The binder covers one face of a helix, the loop that follows it, and a neighboring patch near the C-terminus of a helix-turn-helix protein from Cnuella takakiae. It is an antibody Fv. All structures and binding effects described here come from prediction rather than laboratory measurement.

Target sequence: MNPNAEKIHFKDEASLKSIGQKIRAARKQNGLTIAALAFKCGVDDSQIGRMERGETNFTILSLLQVAHHLSTDPKELLP

Starting Fv: VH: EVQLQESGPSLVKPSQTLSLTCSVTGDSITSGQWSWIRKFPGNKLEYMGYINFSGKTLYHPSLKSRISITRDTSKNQHYLQLSSVTTEDTATYYCANLLKNYWGEGTLVTVSA VL: DIVLTQSPATLSVTPGDSVSLSCRASQSVEIVLHWYQQKSHESPRLLIKYASTLVSGIPSRFSGSGSGTDFTLSINSVETEDFGMYFCQQIQSDLDTFGGGTKLEIK

Here is the predicted structure of the unmutated complex.
């Protein structure tokens, strides 16, 4: 079996960057700093920063938590 | 249900100050970013600026010397003032929260002698 | 600041035609580009978020594509209710900006 078939598109760096760009845009439109969003989510600032830059493969629950505090439909954050 | 409603004079004389109120019900203006946008007779949109949850403002550079956006959190209202208006400021003015896709109905302000 | 240039300024079509509207940014806005429709006497209606995400309730004949500096709104088989103004908006910079708009009108 080919373990690379079809999986790359859901887990590649391009998808994480797209999600991150949407998170940053929604955060800025909420008028929140990275620190303020991190505080609302109960995580450190660097975690939010890495998510926004597409530098971490965060959990689905992390995404849902961020979307909640940004008053944004999490489906819109997905590619 | 969230509603945004613009109010103020529909006619303003040149050189005067245009003053509009955005009344928000169903959500608090102490959360997020609240904007003014205007549509000119030629159907062009201009983002004028915002006031955010902390009271910080940011204005379009072309308006920076004439625009003021303020708020009264106890009334859940934010305000637009545009000084020294000319006929070129005739437009439909909208208040909005763009992230949440909240738009007011818009109010036409005509600047005429 | 980021300038959005929309073309064409006016697009005359017959219902049933498929069309593409262009928005070009003066510098990269990544995917943080939205599309709006505005009909006479109405507030702007959000169609597409983040270059390509169709907003709930918007007909599937609308689609968006692009990233960076070049973006396209496509309407497959234009309907009579689709005539009006179309604007792109960027959210990448601290100050949002709108494009100059494209008027979609009946031929």
């Amino acid at each position: 079996m080919n373990p690379n078939a079809e999986k790359i598109h859901f887990k590649d760096e391009a998808s994480l960057k797209s999600i991150g760009q949407k998170i940053r845009a929604a955060r800025k439109q909420n008028g929140l700093t990275i620190a303020a969003l991190a505080f609302k989510c109960g995580v450190d600032d660097s975690q939010i920063g890495r998510m926004e830059r597409g530098e971490t493969n965060f959990t689905i629950l992390s995404l849902l938590q961020v979307a909640h505090h940004l008053s944004t439909d999490p489906k819109e954050l997905l590619p | 249900e969230v509603q945004l409603q613009e109010s103020g004079p529909s006619l303003v004389k040149p050189s005067q100050t245009l003053s509009l109120t955005c009344s928000v019900t169903g959500d608090s203006i102490t959360s997020g970013q609240w904007s003014w946008i205007r549509k000119f007779p030629g159907n062009k949109l201009e983002y004028m600026g915002y006031i955010n949850f902390s009271g910080k403002t940011l204005y379009h550079p072309s308006l920076k010397s004439r625009i003021s956006i303020t708020r009264d959190t106890s009334k859940n209202q934010h305000y637009l003032q545009l000084s020294s208006v000319t006929t070129e400021d005739t437009a439909t003015y909208y208040c909005a929260n763009l992230l949440k896709n909240y738009w007011g109905e818009g109010t036409l302000v005509t600047v005429s002698a | 600041d980021i300038v959005l240039t929309q073309s064409p300024a006016t697009l005359s079509v017959t219902p049933g035609d498929s069309v593409s509207l262009s928005c070009r940014a003066s510098q990269s806005v990544e995917i943080v580009l939205h599309w709006y429709q505005q009909k006479s006497h109405e507030s702007p209606r959000l169609l597409i978020k983040y270059a390509s995400t169709l907003v709930s309730g918007i007909p599937s004949r609308f689609s968006g594509s692009g990233s960076g500096t070049d973006f396209t709104l496509s309407i497959n088989s234009v309907e009579t209710e689709d005539f009006g103004m179309y604007f792109c908006q960027q959210i990448q910079s601290d100050l949002d900006t709108f494009g100059g708009g494209t008027k979609l009108e009946i031929k």

Binder residues are marked HC (heavy chain) or LC (light chain), and unmarked residues belong to the target. Numbering runs sequentially along each chain and follows no antibody scheme.

In the starting model, the light chain lies along the helix from Ser18 to Gln29 and reaches across to Glu76, while the heavy chain covers the helix end and the loop at Gly31 and Leu32. Each mutant is built on, and compared with, the baseline, meaning the best design so far.

## Mutant 1: LC 31 and 93

Following LC Ile31 to Glu and LC Ser93 to Gly, the complex is predicted to be far less stable. LC Ile31, in CDR-L1, rests against Ser18, Gln21 and Lys22 and hydrogen-bonds to Gln21 through its backbone, whereas LC Ser93 only grazes Lys28. The mutant cannot be placed reliably, so its contacts are unknown. Putting a charge where a hydrophobic side chain lay against the helix is the likelier problem, though the replacements are not separated.

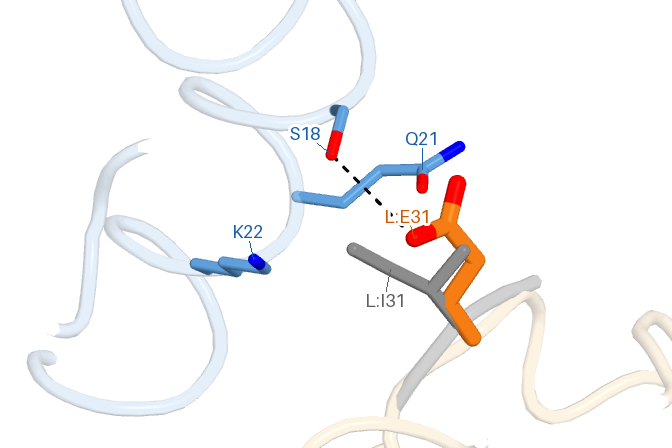
LC Ile31 to Glu beside Ser18, Gln21 and Lys22, with the old side chain in gray, the new one in orange and target residues in blue. These views use one predicted model apiece and draw its polar contacts as dashes; the description keeps to bonds found in a majority of the models.

## Mutant 2: HC 33

HC Gln33 to Arg is probably indistinguishable from the baseline in modelled binding. The glutamine, in CDR-H1, lies against Gln29. Arginine keeps that contact and donates hydrogen bonds to the backbone of Lys28 and Gln29. Elsewhere, LC Ile91 picks up Ala25 and LC Thr53 leaves Glu76. The new bonds may only repay the cost of ordering a long, charged side chain.

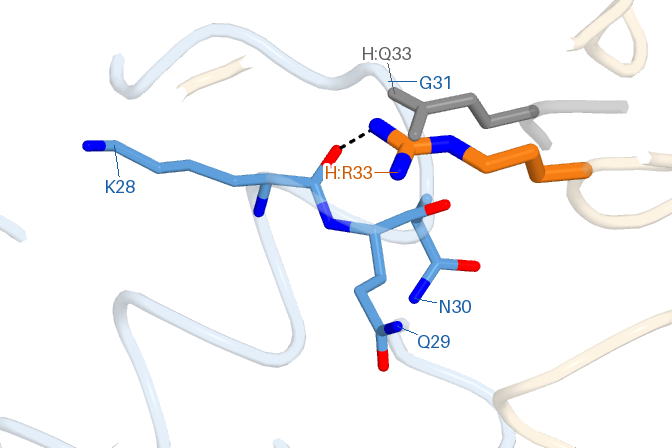
HC Gln33 to Arg beside Lys28, Gln29, Asn30 and Gly31.

## Mutant 3: LC 30 and 50

With LC Glu30 to Ser and LC Tyr50 to Gly, the predicted grip on the target loosens sharply. In the baseline, LC Glu30 contacts Gln21 and LC Tyr50, in CDR-L2, lies against Lys22. No trustworthy binding mode emerges for the mutant. Losing an aromatic ring from the lysine's aliphatic stem would plausibly be costly, but either replacement could contribute.

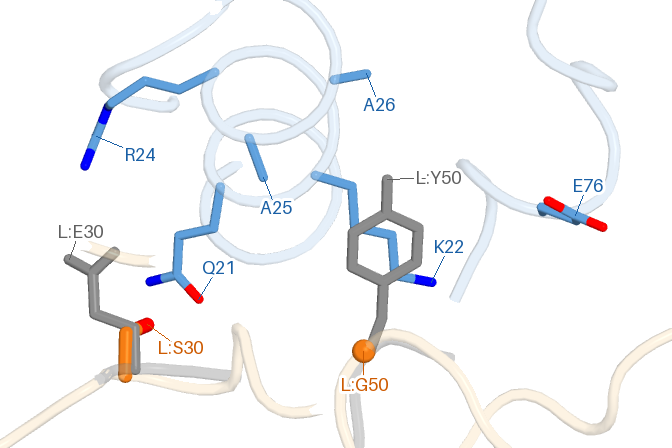
LC Tyr50 to Gly and LC Glu30 to Ser, overlaid on the earlier design's pose near Gln21, Lys22 and Glu76.

## Mutant 4: LC 91 and 93

For the binder carrying LC Ile91 to Leu and LC Ser93 to Gly, the computed association is on par with the baseline. Both sit in CDR-L3. Leucine meets Gln29 as isoleucine did, glycine remains at the fringe of Lys28, and LC Asp96 gains a hydrogen bond to Gln29. Since LC Gly93 is tolerated here, suspicion for mutant 1 falls more firmly on LC Glu31.

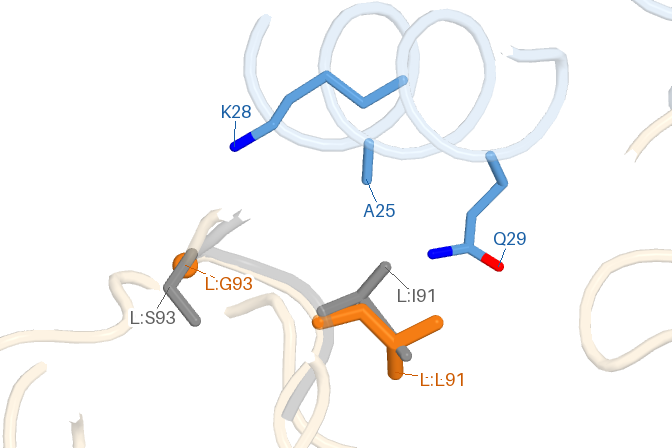
LC Ile91 to Leu and LC Ser93 to Gly near Ala25, Lys28 and Gln29.

## Mutant 5: HC 99 and LC 91

Next come HC Leu99 to Asn and LC Ile91 to Leu, and predicted affinity improves. HC Leu99, in CDR-H3, touched Ala26, Gln29 and Asn30; asparagine keeps only Gln29. LC Leu91 stays on Gln29, and LC Thr53 gains a hydrogen bond to Lys22. A polar residue may suit the amide-rich helix end better than leucine, even with less contact, although it is not tested alone. Both replacements enter the baseline.

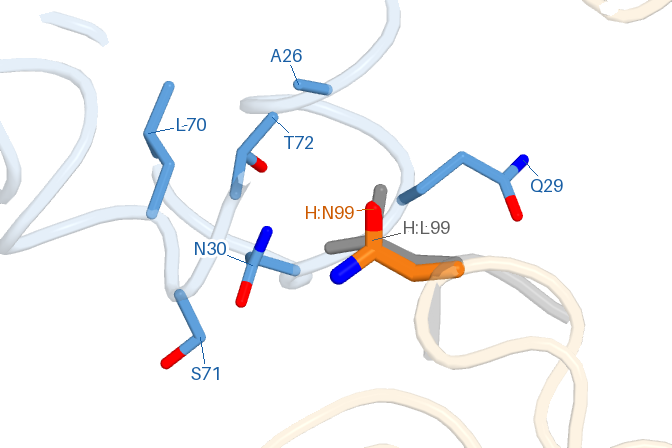
HC Leu99 to Asn near Ala26, Gln29 and Asn30.

## Mutant 6: HC 33 and LC 31

The mutant with HC Gln33 to Ser and LC Ile31 to His is expected to be a much weaker binder than the baseline. The original side chains contact Gln29 and the Ser18, Gln21 and Lys22 patch, respectively, and the mutant's position on the target is too uncertain to read. As in mutant 1, a polar group displaces LC Ile31, which suggests that this patch prefers an aliphatic partner. The serine may share responsibility.

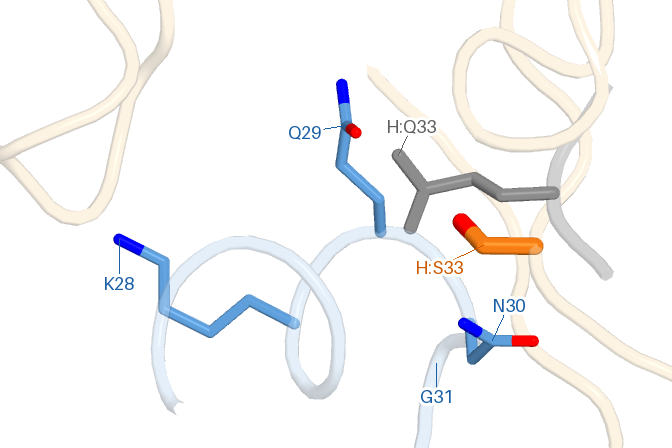
HC Gln33 to Ser beside Lys28, Gln29, Asn30 and Gly31.

## Mutant 7: HC 33

Following HC Gln33 to Gly, the modelled complex is less stable. The contact with Gln29 almost disappears, and LC Thr53 loses its bond to Lys22. HC Asn52 now touches Gly31 and the LC Ser93 backbone bonds to Lys28, apparently without compensating. Removing the side chain entirely may leave a gap or make the loop too flexible.

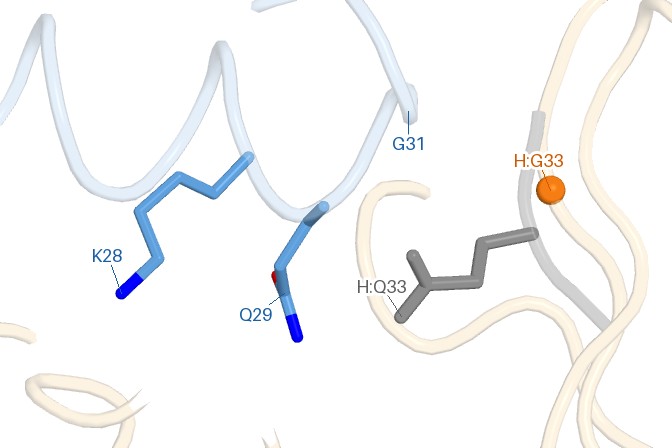
HC Gln33 to Gly near Lys28, Gln29 and Gly31.

## Mutant 8: HC 53 and 99

HC Phe53 to Tyr with HC Asn99 to Ser probably binds more tightly than the baseline, by prediction. The CDR-H2 ring keeps Leu32 but leaves Gly31, and serine contacts Gln29 as asparagine did. Around them, HC Gln33 reaches Gly31, HC Leu98 settles against Gln29 and LC Glu30 hydrogen-bonds to Gln21, while LC Thr53 releases Lys22. The gain may come from this wider resettling and cannot be assigned to either replacement. Both are carried forward.

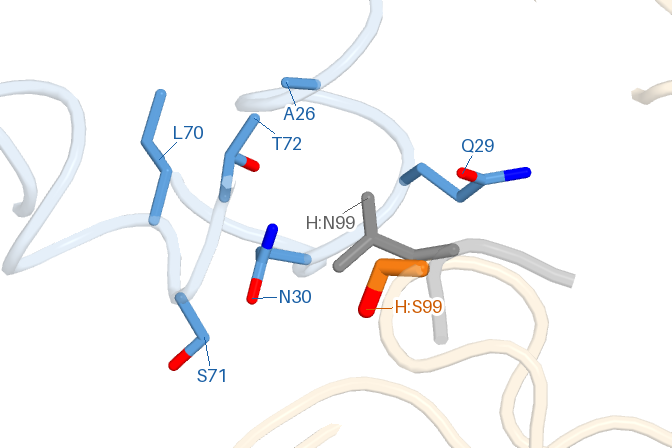
HC Asn99 to Ser near Ala26, Gln29, Asn30 and Leu70.

## Mutant 9: HC 33

With HC Gln33 to Ala, the computed grip tightens greatly. In this baseline, the glutamine spans Gln29, Asn30 and Gly31 and hydrogen-bonds to the Gly31 backbone. Alanine touches only Asn30, but its neighbors engage: HC Tyr50 lies against Gly31, HC Ser99 hydrogen-bonds to Asn30 and LC Asp96 to Gln29. A methyl group seems small enough to let the helix end seat more closely, while supplying packing that glycine cannot. This mutant becomes the baseline.

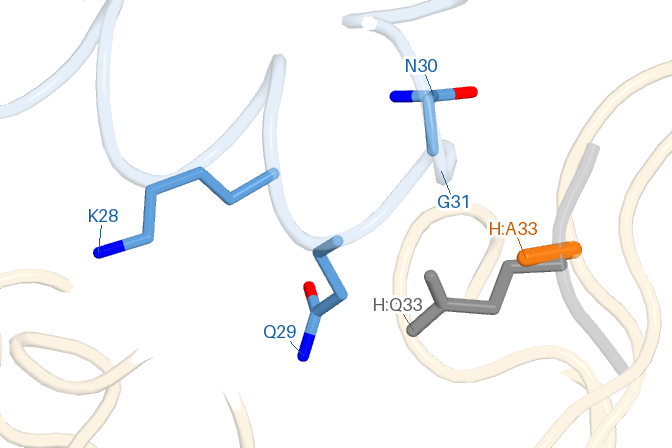
HC Gln33 to Ala beside Lys28, Gln29, Asn30 and Gly31.

## Mutant 10: LC 92

For the binder carrying LC Gln92 to Arg, the predicted association matches the baseline. This residue hydrogen-bonds to Lys28 through its backbone, which arginine does equally well, so the side chain probably matters little. The LC Ser93 backbone also bonds to Lys28, and LC Ile31 slips off Ser18.

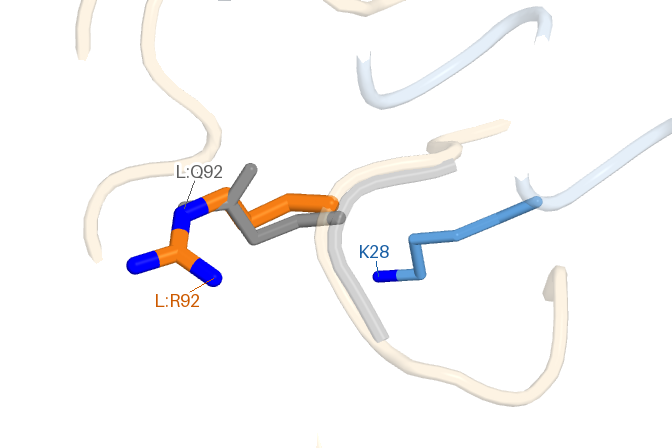
LC Gln92 to Arg beside Lys28.

## Mutant 11: HC 56 and 99

Here the replacements are HC Lys56 to Ser and HC Ser99 to Asn, and modelled affinity is maintained. HC 56 makes no consistent contact in either form. HC Asn99 preserves the serine's contact with Gln29 and bond to Asn30, lies more fully against Asn30, and adds a bond to the Leu70 backbone. The LC Ser93 backbone again bonds to Lys28. These additions bring no evident benefit.

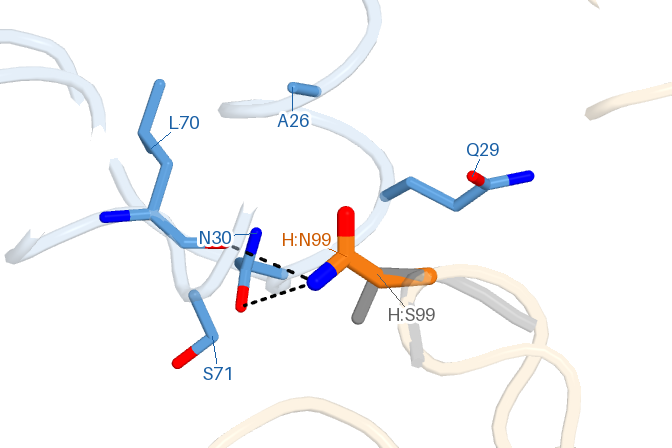
HC Ser99 to Asn near Gln29, Asn30 and Leu70.

## Mutant 12: HC 99 and LC 96

The mutant with HC Ser99 to Asn and LC Asp96 to Thr is computed to bind no differently from the baseline. The asparagine again bonds to Asn30 and the Leu70 backbone, while the threonine gives up the aspartate's hydrogen bond to Gln29. Since HC Asn99 brought no gain in mutant 11, the LC Asp96 bond looks dispensable, at least in this pairing.

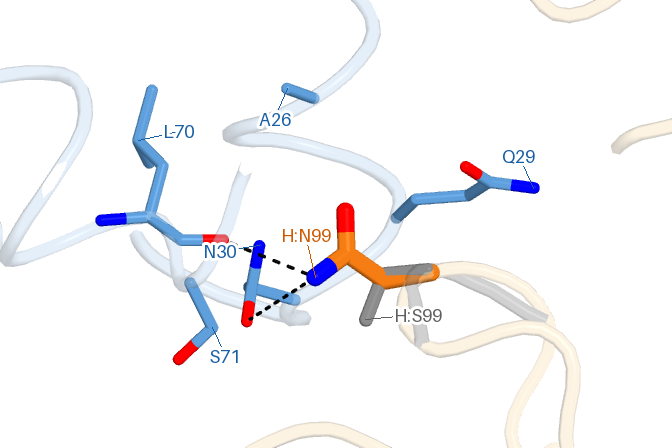
HC Ser99 to Asn with Gln29, Asn30 and Leu70 alongside.

## Mutant 13: HC 53 and LC 32

Following HC Tyr53 to Ala and LC Val32 to Thr, the predicted complex is about equally stable. Alanine gives up the ring's contact with Leu32, while HC Asn52 comes to rest on Gly31. Threonine, nearly the same shape as valine, keeps Gln21 and Ala25. The Leu32 contact therefore appears peripheral, and LC 32 accepts a hydroxyl.

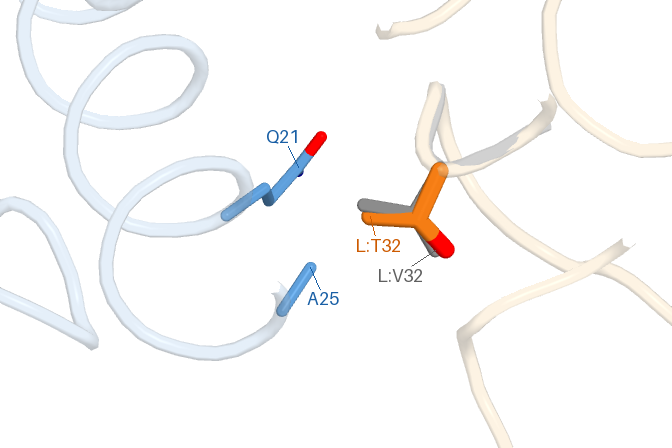
LC Val32 to Thr against Gln21 and Ala25.

## Mutant 14: LC 49 and 89

LC Lys49 to Tyr with LC Gln89 to Arg is probably far looser than the baseline in modelled binding. The framework lysine forms a salt bridge with Glu76; tyrosine keeps the contact but not the charge pairing. LC 89 only brushes Gln29 in either form. LC Tyr50 gains Ala25 and a bond to the Lys22 backbone, but HC Leu98 and LC Asp96 lose Gln29, and HC Ser99 loses its bond to Asn30. The missing salt bridge, a bulky arginine unsettling the helix end, or both could be responsible.

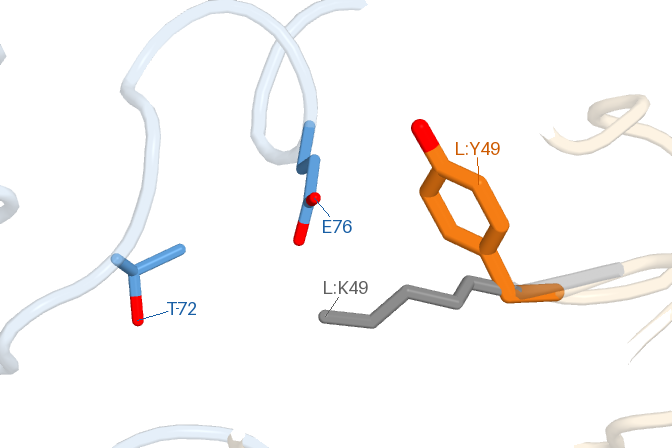
LC Lys49 to Tyr near Thr72 and Glu76.

## Mutant 15: HC 33 and 52

With HC Ala33 to Thr and HC Asn52 to Leu, the expected grip loosens greatly. Threonine trades the Asn30 contact for a bond to the Gln29 backbone. Leucine touches Gly31 but cannot reproduce the asparagine's hydrogen bond to its backbone. HC Tyr50 leaves Gly31, HC Leu98 leaves Gln29, and HC Ser99 no longer bonds to Asn30. Much of the close fit seen with alanine is undone, perhaps by the branched threonine, the lost amide or both.

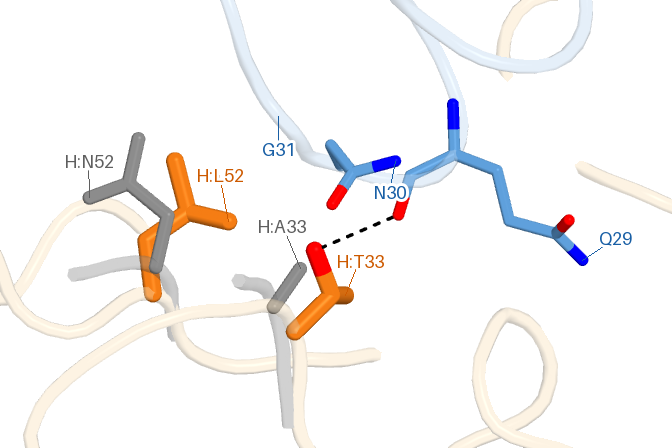
HC Ala33 to Thr and HC Asn52 to Leu beside Gln29, Asn30 and Gly31.

## Mutant 16: HC 54

For the binder carrying HC Ser54 to Ala, the modelled association is level with the baseline. Neither side chain at this CDR-H2 position makes lasting contact with the target, so the hydroxyl presumably has little to contribute.

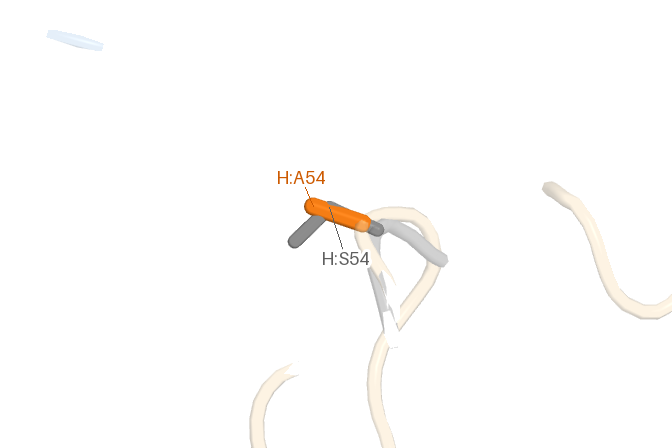
HC Ser54 to Ala, with no target residue close enough to show.

## Mutant 17: HC 98 and LC 93

This mutant pairs HC Leu98 to Gln with LC Ser93 to Arg, and predicted affinity worsens. Glutamine still contacts Gln29 and arginine stays at the edge of Lys28, but the hydrogen bonds from HC Ser99 to Asn30 and LC Asp96 to Gln29 disappear. Leucine may hold Gln29 in place better than a flexible amide, or the arginine may be repelled by Lys28.

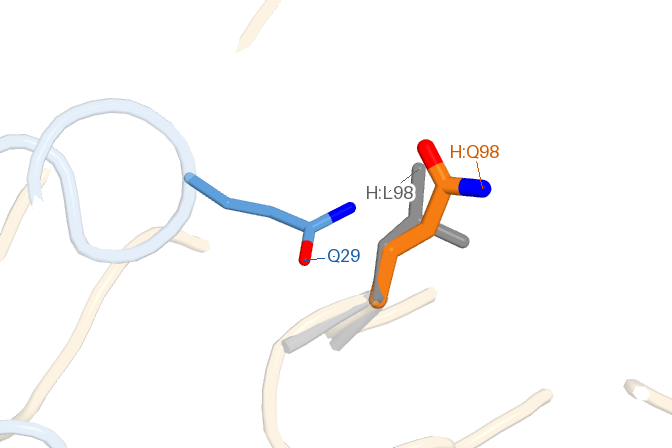
HC Leu98 to Gln beside Gln29.

## What the target asks of a binder

The best design is mutant 9, predicted to bind far better than the start, with a confidently modelled interface. It carries HC Gln33 to Ala, HC Phe53 to Tyr, HC Leu99 to Ser and LC Ile91 to Leu.

Final Fv: VH: EVQLQESGPSLVKPSQTLSLTCSVTGDSITSGAWSWIRKFPGNKLEYMGYINYSGKTLYHPSLKSRISITRDTSKNQHYLQLSSVTTEDTATYYCANLSKNYWGEGTLVTVSA VL: DIVLTQSPATLSVTPGDSVSLSCRASQSVEIVLHWYQQKSHESPRLLIKYASTLVSGIPSRFSGSGSGTDFTLSINSVETEDFGMYFCQQLQSDLDTFGGGTKLEIK

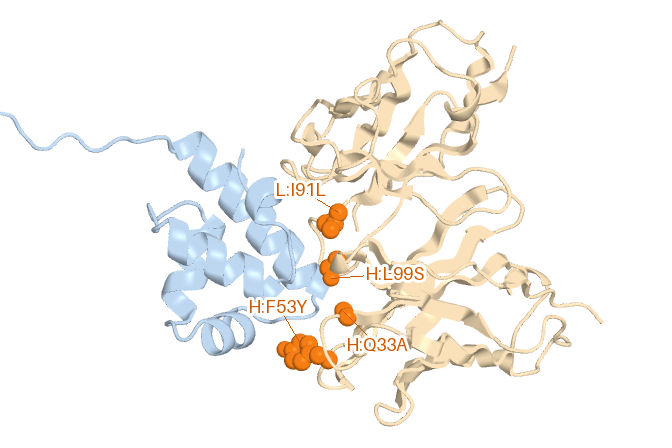
The final complex, with the target in pale blue, the binder in pale orange and side chains that differ from the start as orange spheres.

The predictions favor a close fit around Gln29, Asn30 and Gly31. Alanine at HC 33 is the clearest preference and the only gain traced to a single replacement. Around it, they favor a small polar side chain, Ser or Asn, at HC 99 to bond with Asn30, and aliphatic residues at HC 98 and LC 91 against Gln29. HC Tyr50 and the amide of HC Asn52 hold Gly31.

Along the helix, the models favor keeping aliphatic LC Ile31 on Ser18, Gln21 and Lys22, aromatic LC Tyr50 on Lys22, and positively charged LC Lys49 opposite Glu76, though each was changed only alongside another residue. LC Asp94 pairs with Lys28 but was never varied. HC 53, 54 and 56 and LC 32, 92 and 96 tolerate the replacements tried.

The predictions argue against glycine at HC 33 and, less certainly, against polar residues at LC 31, a bare backbone at LC 50, arginine at LC 89 or 93, and a hydrophobic residue at HC 52. Extra hydrogen bonds alone do not reliably improve predicted binding; the largest gain comes from a smaller side chain that appears to let its neighbors reach the target.